# Designing a minibinder against ribosomal protein bS6

The target was bS6, a protein of the small subunit of the bacterial ribosome. The site lay across the face of its β-sheet and took in neighboring loops and helices, a surface where hydrophobic and charged side chains sat side by side.

Target sequence: MNQYEIAVLYHPDLEVDLTKAEERVTKIITDNGGKITAADNWGKRKLAYTIKKQEHAVYVFYTVEMPGEGVLKTEATLNITDEVIRYLIVRPDLKKIAKAEAIKADKLKKAAERGDRANDDDKDEEKDEE

The binder was a 76-residue miniprotein with four helices.

Starting sequence: NAVRDIIARFGGARDYRLRRRFMEELERLYDRGELTEEIIKRIYDEYSALSSDPRERERIKMAAYLVEEALERENQ

Backbone model:
Amino acid sequence: MNQYEIAVLYHPDLEVDLTKAEERVTKIITDNGGKITAADNWGKRKLAYTIKKQEHAVYVFYTVEMPGEGVLKTEATLNITDEVIRYLIVRPDLKKIAKAEAIKADKLKKAAERGDRANDDDKDEEKDEE
Amino acid sequence: NAVRDIIARFGGARDYRLRRRFMEELERLYDRGELTEEIIKRIYDEYSALSSDPRERERIKMAAYLVEEALERENQ
Repeated sequence: MNQYEIAVLYHPDLEVDLTKAEERVTKIITDNGGKITAADNWGKRKLAYTIKKQEHAVYVFYTVEMPGEGVLKTEATLNITDEVIRYLIVRPDLKKIAKAEAIKADKLKKAAERGDRANDDDKDEEKDEE
Repeated sequence: NAVRDIIARFGGARDYRLRRRFMEELERLYDRGELTEEIIKRIYDEYSALSSDPRERERIKMAAYLVEEALERENQ
């Protein structure tokens, strides 16, 4: 079991009701031994480069725990899934993820205490005060 | 910090070499405050042209999409 990050670009017409498409994609993941631990829907976004004559896509990001042998099977099935324009499955650098998560959590905590965004960290000598 | 989140999540520890280098270059530029949509397209074109593997090129293309969209979110 490894952690994977999966970006799925869904057909833009699905913005109004993504439910069935997401159920199909999540079933593909779970049928191949995956467990979805987080999902992050960014909504309909403009594409930098046109895909299959589409200028937009619905972006959804999944964090998944999956056996390594499930990845190729998931990709093979996603390739033939009409609702999916593109996808990317990556095994992340867990140290970078942990660091980014820690920075984000600290910023949210300090923002809640101050009511404003700041560029500070946990050390007093680096306190935000300018 | 949408760009930093995407780079952390999709930079990849075990991935095609040129895609990893592409993401590393975007990260360096972002850390310097120099990352723009125009620069992402230019660097994408350079890295895509270097790759002879269509799967590697597709993964570079997807990485470029993700970073560009994250950059746009930060600028809104």

Every structure and effect described here came from computational prediction rather than measurement. Each variant was built from, and compared with, the parent sequence, meaning the best design up to that point. Substitutions always refer to the binder.

## Binder helices 1 and 4

A8R greatly reduced predicted binding. In the parent, A8 on helix 1 rested against K96 and I97 of a target helix, but the arginine variant could not be placed reliably on the target. A long cationic side chain was probably a poor fit where a methyl group had sat beside a lysine.

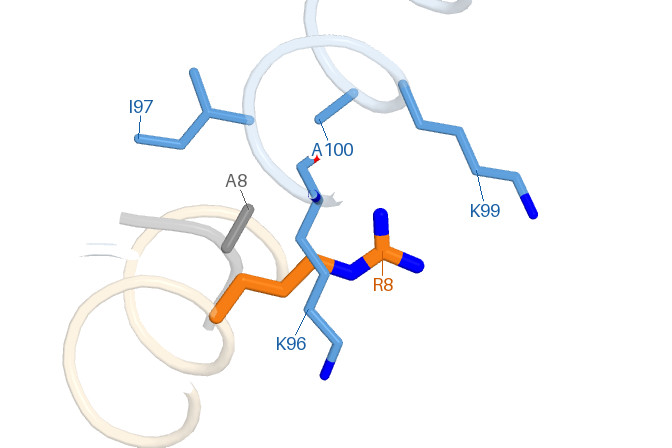
A8R overlaid on the parent's pose near target K96, I97 and A100, with the old side chain in gray, the new one in orange and target residues in blue. These views use one predicted model apiece and draw its polar contacts as dashes; the discussion ignores those that don't recur across predictions.

Y65F+E68L was expected to be a much weaker binder. On helix 4, Y65 had lain against target L47, A48, Y49 and I51 and formed a hydrogen bond to the Y49 backbone, while binder E68 touched target A48. No dependable complex emerged for the variant. Losing the tyrosine hydroxyl may have mattered, but neither substitution was tested alone.

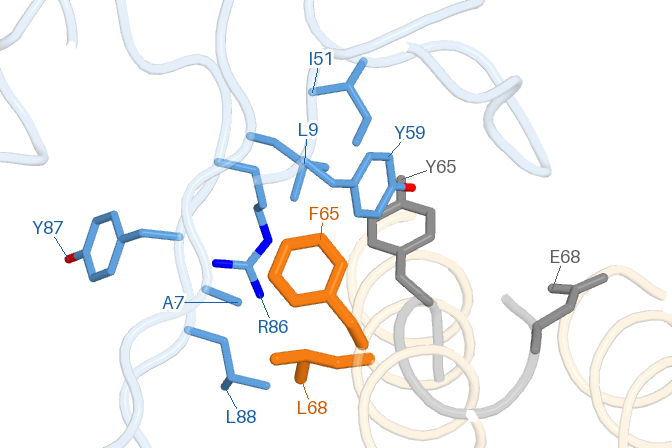
Y65F+E68L, with target residues including L9, I51, Y59 and R86.

With A8M+M62Y, predicted binding fell sharply. Binder M62 on helix 4 had nestled among target L9, R86, Y87 and L88, a surface to which flexible methionine could mold itself. The variant's position was uncertain, and crowding could have come from the rigid tyrosine, from the enlarged residue 8 beside target K96 and I97, or from both.

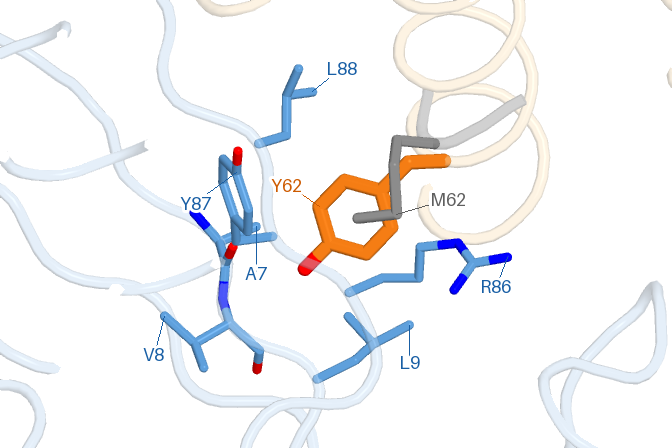
M62Y overlaid on the parent's pose among target L9, R86, Y87 and L88.

R9L also brought a large reduction in predicted binding. R9 on helix 1 had lain against target E5 and formed a salt bridge with it. Leucine could offer no such charge pairing, which may explain why the variant had no well-defined binding mode.

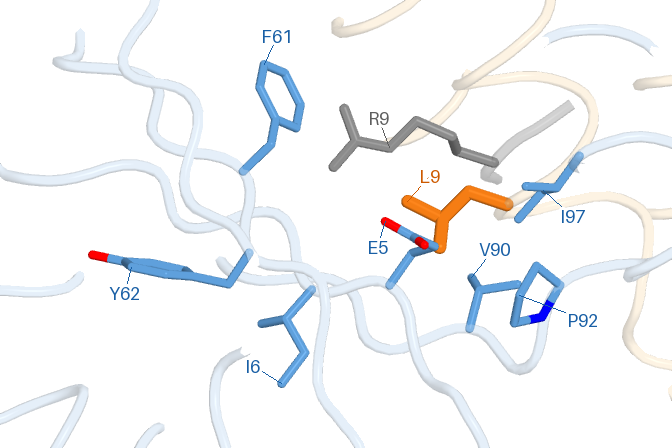
R9L overlaid on the parent's pose near target E5, F61 and I97.

## The binder loop and the target strand around L88

A13H was expected to be a weaker binder. This loop residue kept its backbone hydrogen bond to target R91, but histidine leaned on R91 where alanine had touched D93. Elsewhere, binder R14 moved away from the like-charged R91, and binder R59 lost its hydrogen bond to the backbone of target I89. That loss may have outweighed any relief from repulsion.

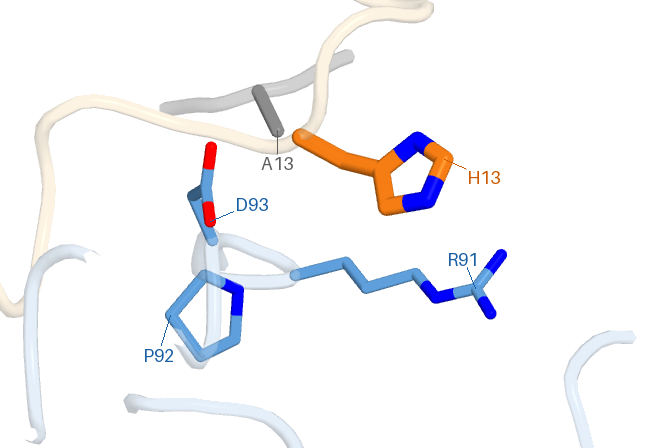
A13H beside target R91, P92 and D93.

Predicted binding was far lower for A63R. The alanine on helix 4 had only grazed target L88, yet the arginine variant could not be positioned with confidence. A residue with little contact does not necessarily have room around it, and this one may have had none for a large, charged group.

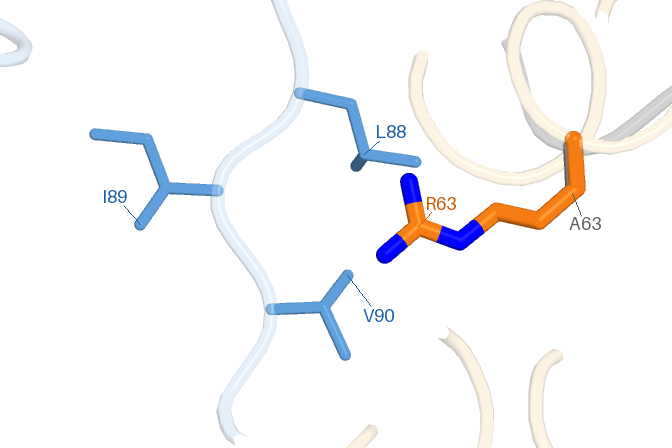
A63R overlaid on the parent's pose beside target L88, I89 and V90.

D15Y, in the binder loop, strongly reduced predicted binding. The aspartate had made only glancing contact with target V90, and the tyrosine variant gave no reliable complex. So slight a contact did not explain the loss.

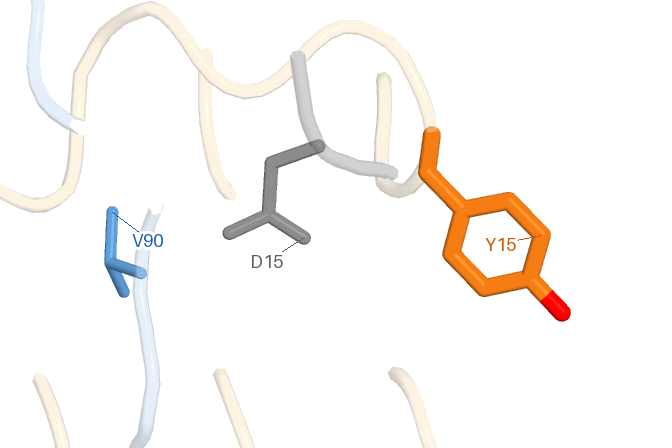
D15Y overlaid on the parent's pose near target V90.

D15L was likewise expected to be a far weaker binder, again with no settled placement. Since aromatic and aliphatic replacements fared alike, the aspartate may have helped shape the loop, as short polar side chains often do.

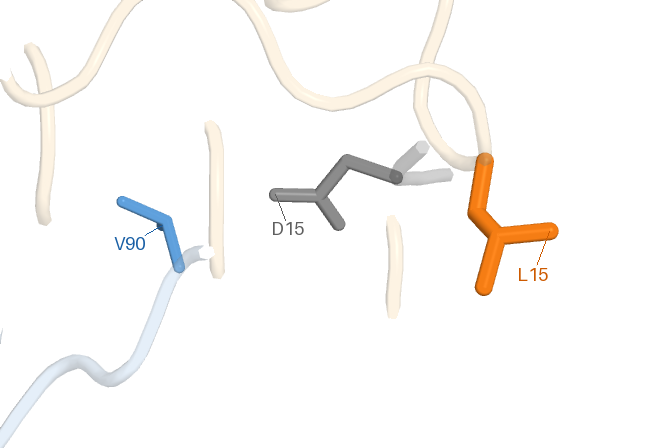
D15L near target V90.

For R59F, predicted binding dropped steeply. R59 on helix 4 had formed a salt bridge with target E75, lain against L88 and donated a hydrogen bond to the I89 backbone. The variant's arrangement was unresolved, plausibly because phenylalanine could supply neither polar interaction. The starting design remained the parent sequence.

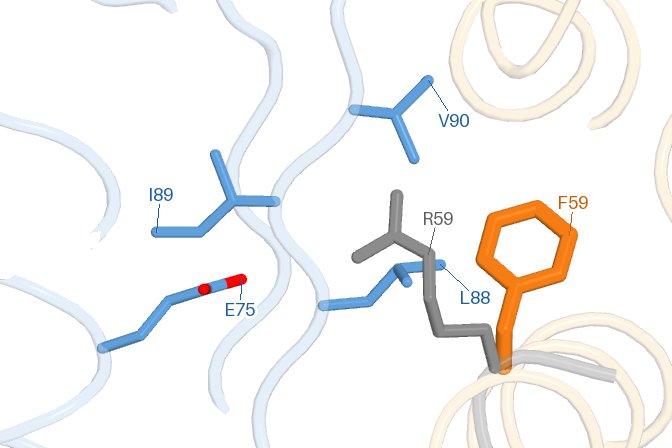
R59F overlaid on the parent's pose near target E75, L88 and I89.

## The flanks of the site

D5L+K41I improved predicted binding and became the parent sequence. On helix 1, D5 gave up a salt bridge with target K104, and leucine settled against A100 and E101. On helix 3, residue 41 shifted from target Y49 to T50.

Other contacts moved too. Binder R9 reached target I97, binder Y44 traded target Y49 for I51, and binder Y65 gained target K52 while losing its packing and hydrogen bond with Y49. Exposed salt bridges often contribute little because water competes for both charges, so nonpolar packing may have served these flanks better. The gain could not be assigned to either substitution alone.

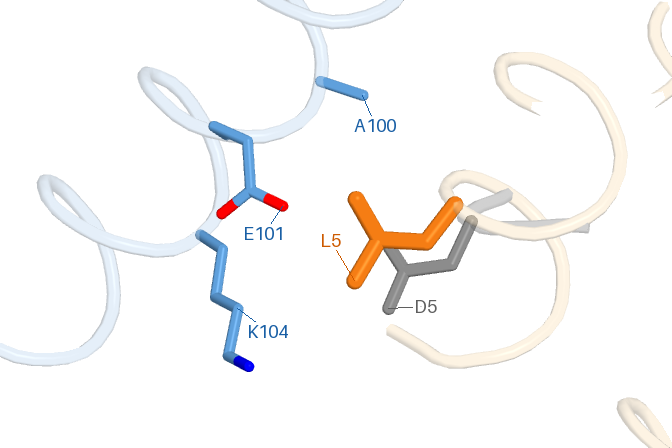
D5L beside target A100, E101 and K104.

R9N was expected to be a much weaker binder than this new parent. The arginine had contacted target I97 as well as pairing with E5, whereas the variant had no trustworthy placement. Polarity alone was apparently not enough, as asparagine lacked both the reach and the charge.

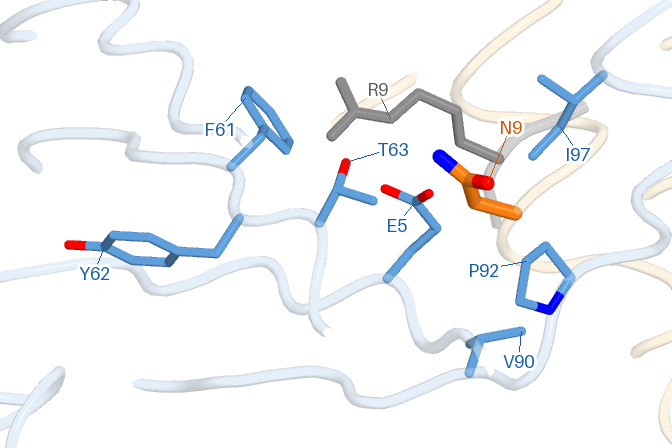
R9N overlaid on the parent's pose near target E5, F61 and I97.

E69D+R73D reduced predicted binding severely. On helix 4, E69 had touched target Y59 and formed a salt bridge with R45, while binder R73 lay against target W42, close to the like-charged R45. Although an acid at 73 might seem a better neighbor for R45, no convincing complex resulted. Aspartate's short reach and low helix propensity were possible causes at either position.

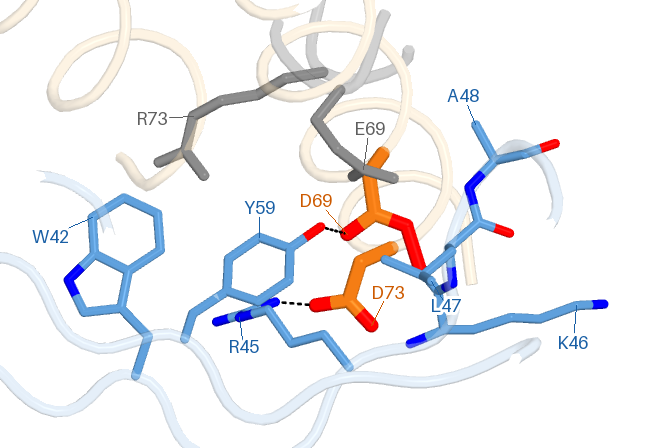
E69D+R73D near target W42, R45 and Y59.

E69A was expected to be a stronger binder and was carried forward. Alanine gave up the salt bridge to target R45, kept contact with Y59 and added W42. Farther away, binder I41 and Y44 settled against target Y49, and binder D45 formed a hydrogen bond to it. Binder I41 left target T50, and binder Y65 left target A48 and K52.

A small, helix-favoring residue may have suited the aromatic patch better than a carboxylate. The result also suggested that losing this salt bridge was not enough to explain the outcome of E69D+R73D.

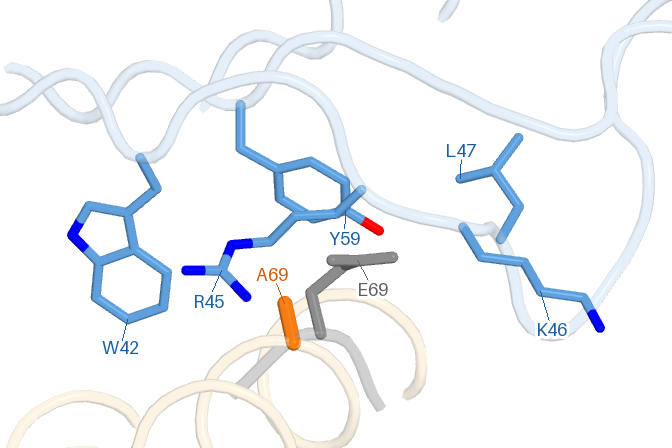
E69A near target W42, R45 and Y59.

## The target loop around Y49

Predicted binding improved with A64M, which joined the parent sequence. A64 on helix 4 had made no consistent contact, whereas methionine reached target A48 and Y49. The longer side chain probably covered unused nonpolar surface, and no existing contacts were lost in exchange.

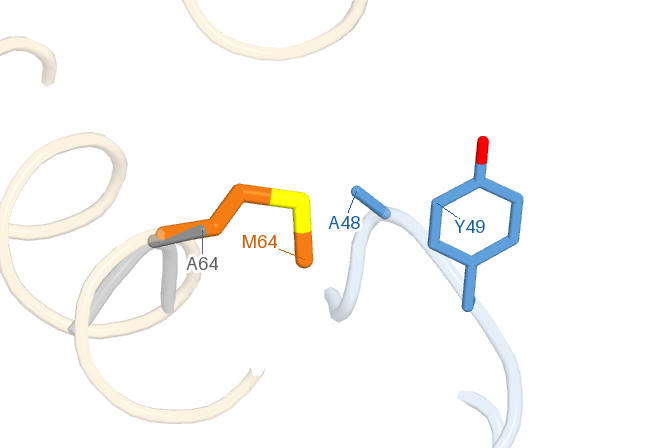
A64M beside target A48 and Y49.

K61W reduced predicted binding. The lysine on helix 4 had rested on target Y49, close to the positive charge of R86, while tryptophan lay against I51 and R86. Binder Y65 also gained target A48 and lost R86. Removing a like-charge pair evidently did not guarantee a gain, perhaps because the bulky ring gave up Y49 and disturbed its neighbor.

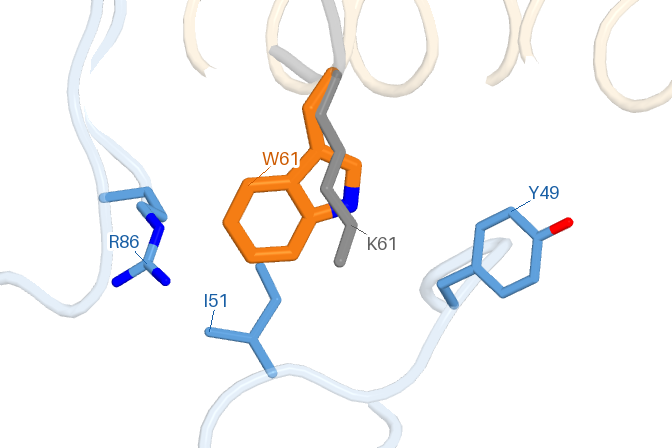
K61W among target Y49, I51 and R86.

## The sheet face and its borders

R9L, made this time in the updated parent, was expected to be a weaker binder. Leucine still touched target E5 and I97, but the salt bridge was gone. Binder L5 lost target A100 and E101, and binder F10 lost target I6, although binder Y65 gained target L9. Together with the earlier replacements of R9, this suggested that the charge pair helped hold helix 1 in place.

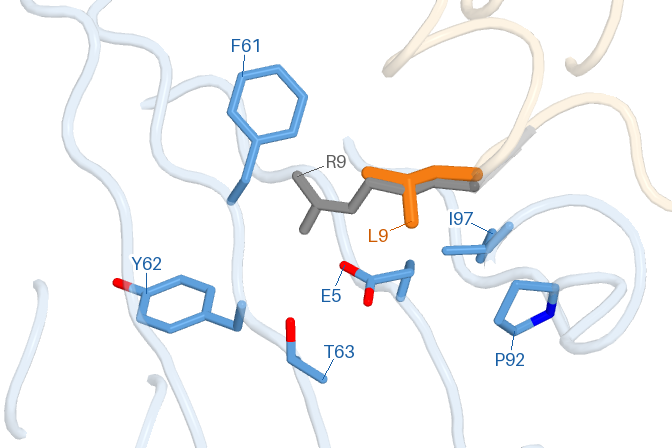
R9L near target E5, F61 and I97.

A70I caused a large drop in predicted binding. The alanine on helix 4 had sat directly against target W42, and the variant's placement was uncertain. Branched isoleucine was probably too bulky for so close an approach, despite being hydrophobic.

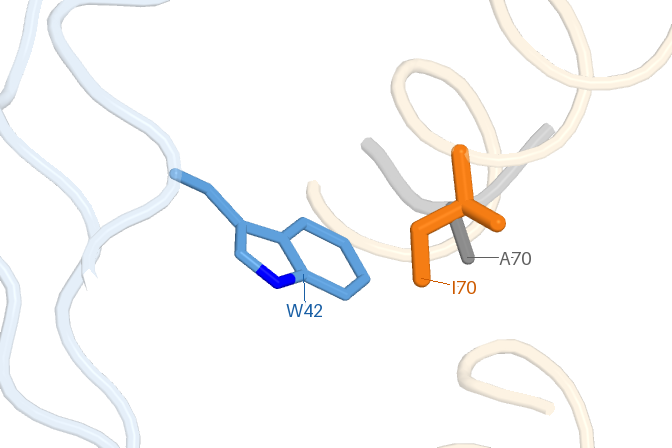
A70I overlaid on the parent's pose beside target W42.

With G12V+D45F, predicted binding was reduced. In the binder loop, glycine had only brushed target V90 and R91, whereas valine lay against V90 and P92. On helix 3, phenylalanine replaced the hydrogen bond from D45 to target Y49 with nonpolar contact. Meanwhile, binder K61 lost target Y49 and binder M64 lost target A48. The cost could have come from restricting the loop's backbone or from upsetting the arrangement around Y49.

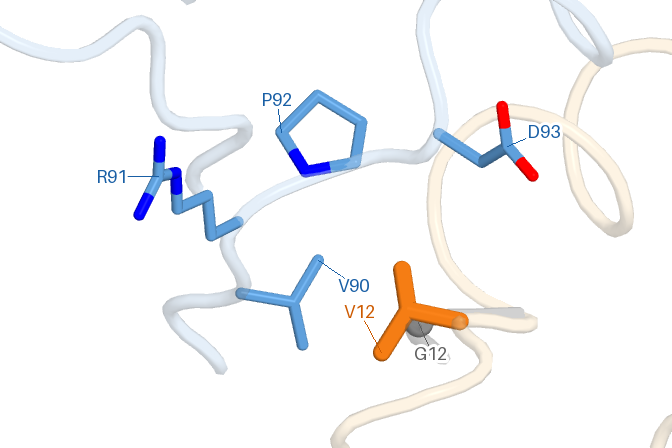
G12V near target V90, R91 and P92.

R9L+F10L was expected to be a far weaker binder, and no reliable complex was obtained. Beyond removing the salt bridge to target E5, it took from helix 1 a ring that had contacted target E5, I6, A7, F61, L88 and V90. R9L alone had cost less in the same parent, so F10L probably added to the damage by filling that broad patch less completely.

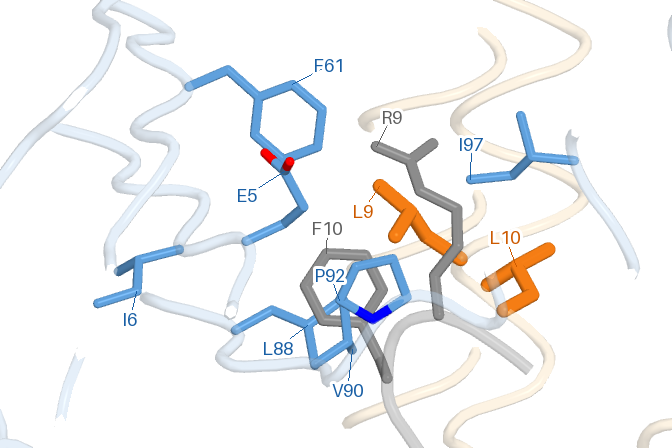
R9L+F10L among target E5, I6, F61, L88 and V90.

## The whole interface

The best design combined D5L+K41I+A64M+E69A and was expected to be a much stronger binder than the starting design.

Final sequence: NAVRLIIARFGGARDYRLRRRFMEELERLYDRGELTEEIIIRIYDEYSALSSDPRERERIKMAMYLVEAALERENQ

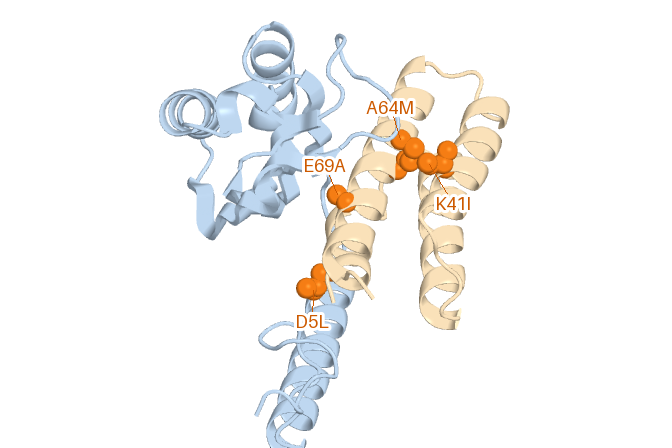
The final complex, with the target in pale blue, the binder in pale orange and the side chains that differ from the start as orange spheres.

The predictions favored a hydrophobic center on the target's sheet, supplied by binder I6, F10, M62 and L66, with Y65 against the adjoining loop. Of these, I6 and L66 were never varied, and the others were changed only in pairs. Around that center, they favored arginine at binder position 9 to pair with target E5, and at 59 to reach the I89 backbone.

On the flanks, the predictions preferred methionine at 64 against target A48 and Y49, alanine at 69 against target W42 and Y59, and leucine at 5 together with isoleucine at 41. They also supported keeping the binder's D15 and, on the evidence of one paired variant, G12 and D45.

They disfavored larger residues in place of the binder's alanines at 8, 13, 63 and 70, tryptophan at 61, and aspartates at both 69 and 73. Added hydrophobic bulk was predicted to help where it reached free surface at the rim, and to hurt where it appeared to crowd a close contact or replaced an anchoring arginine.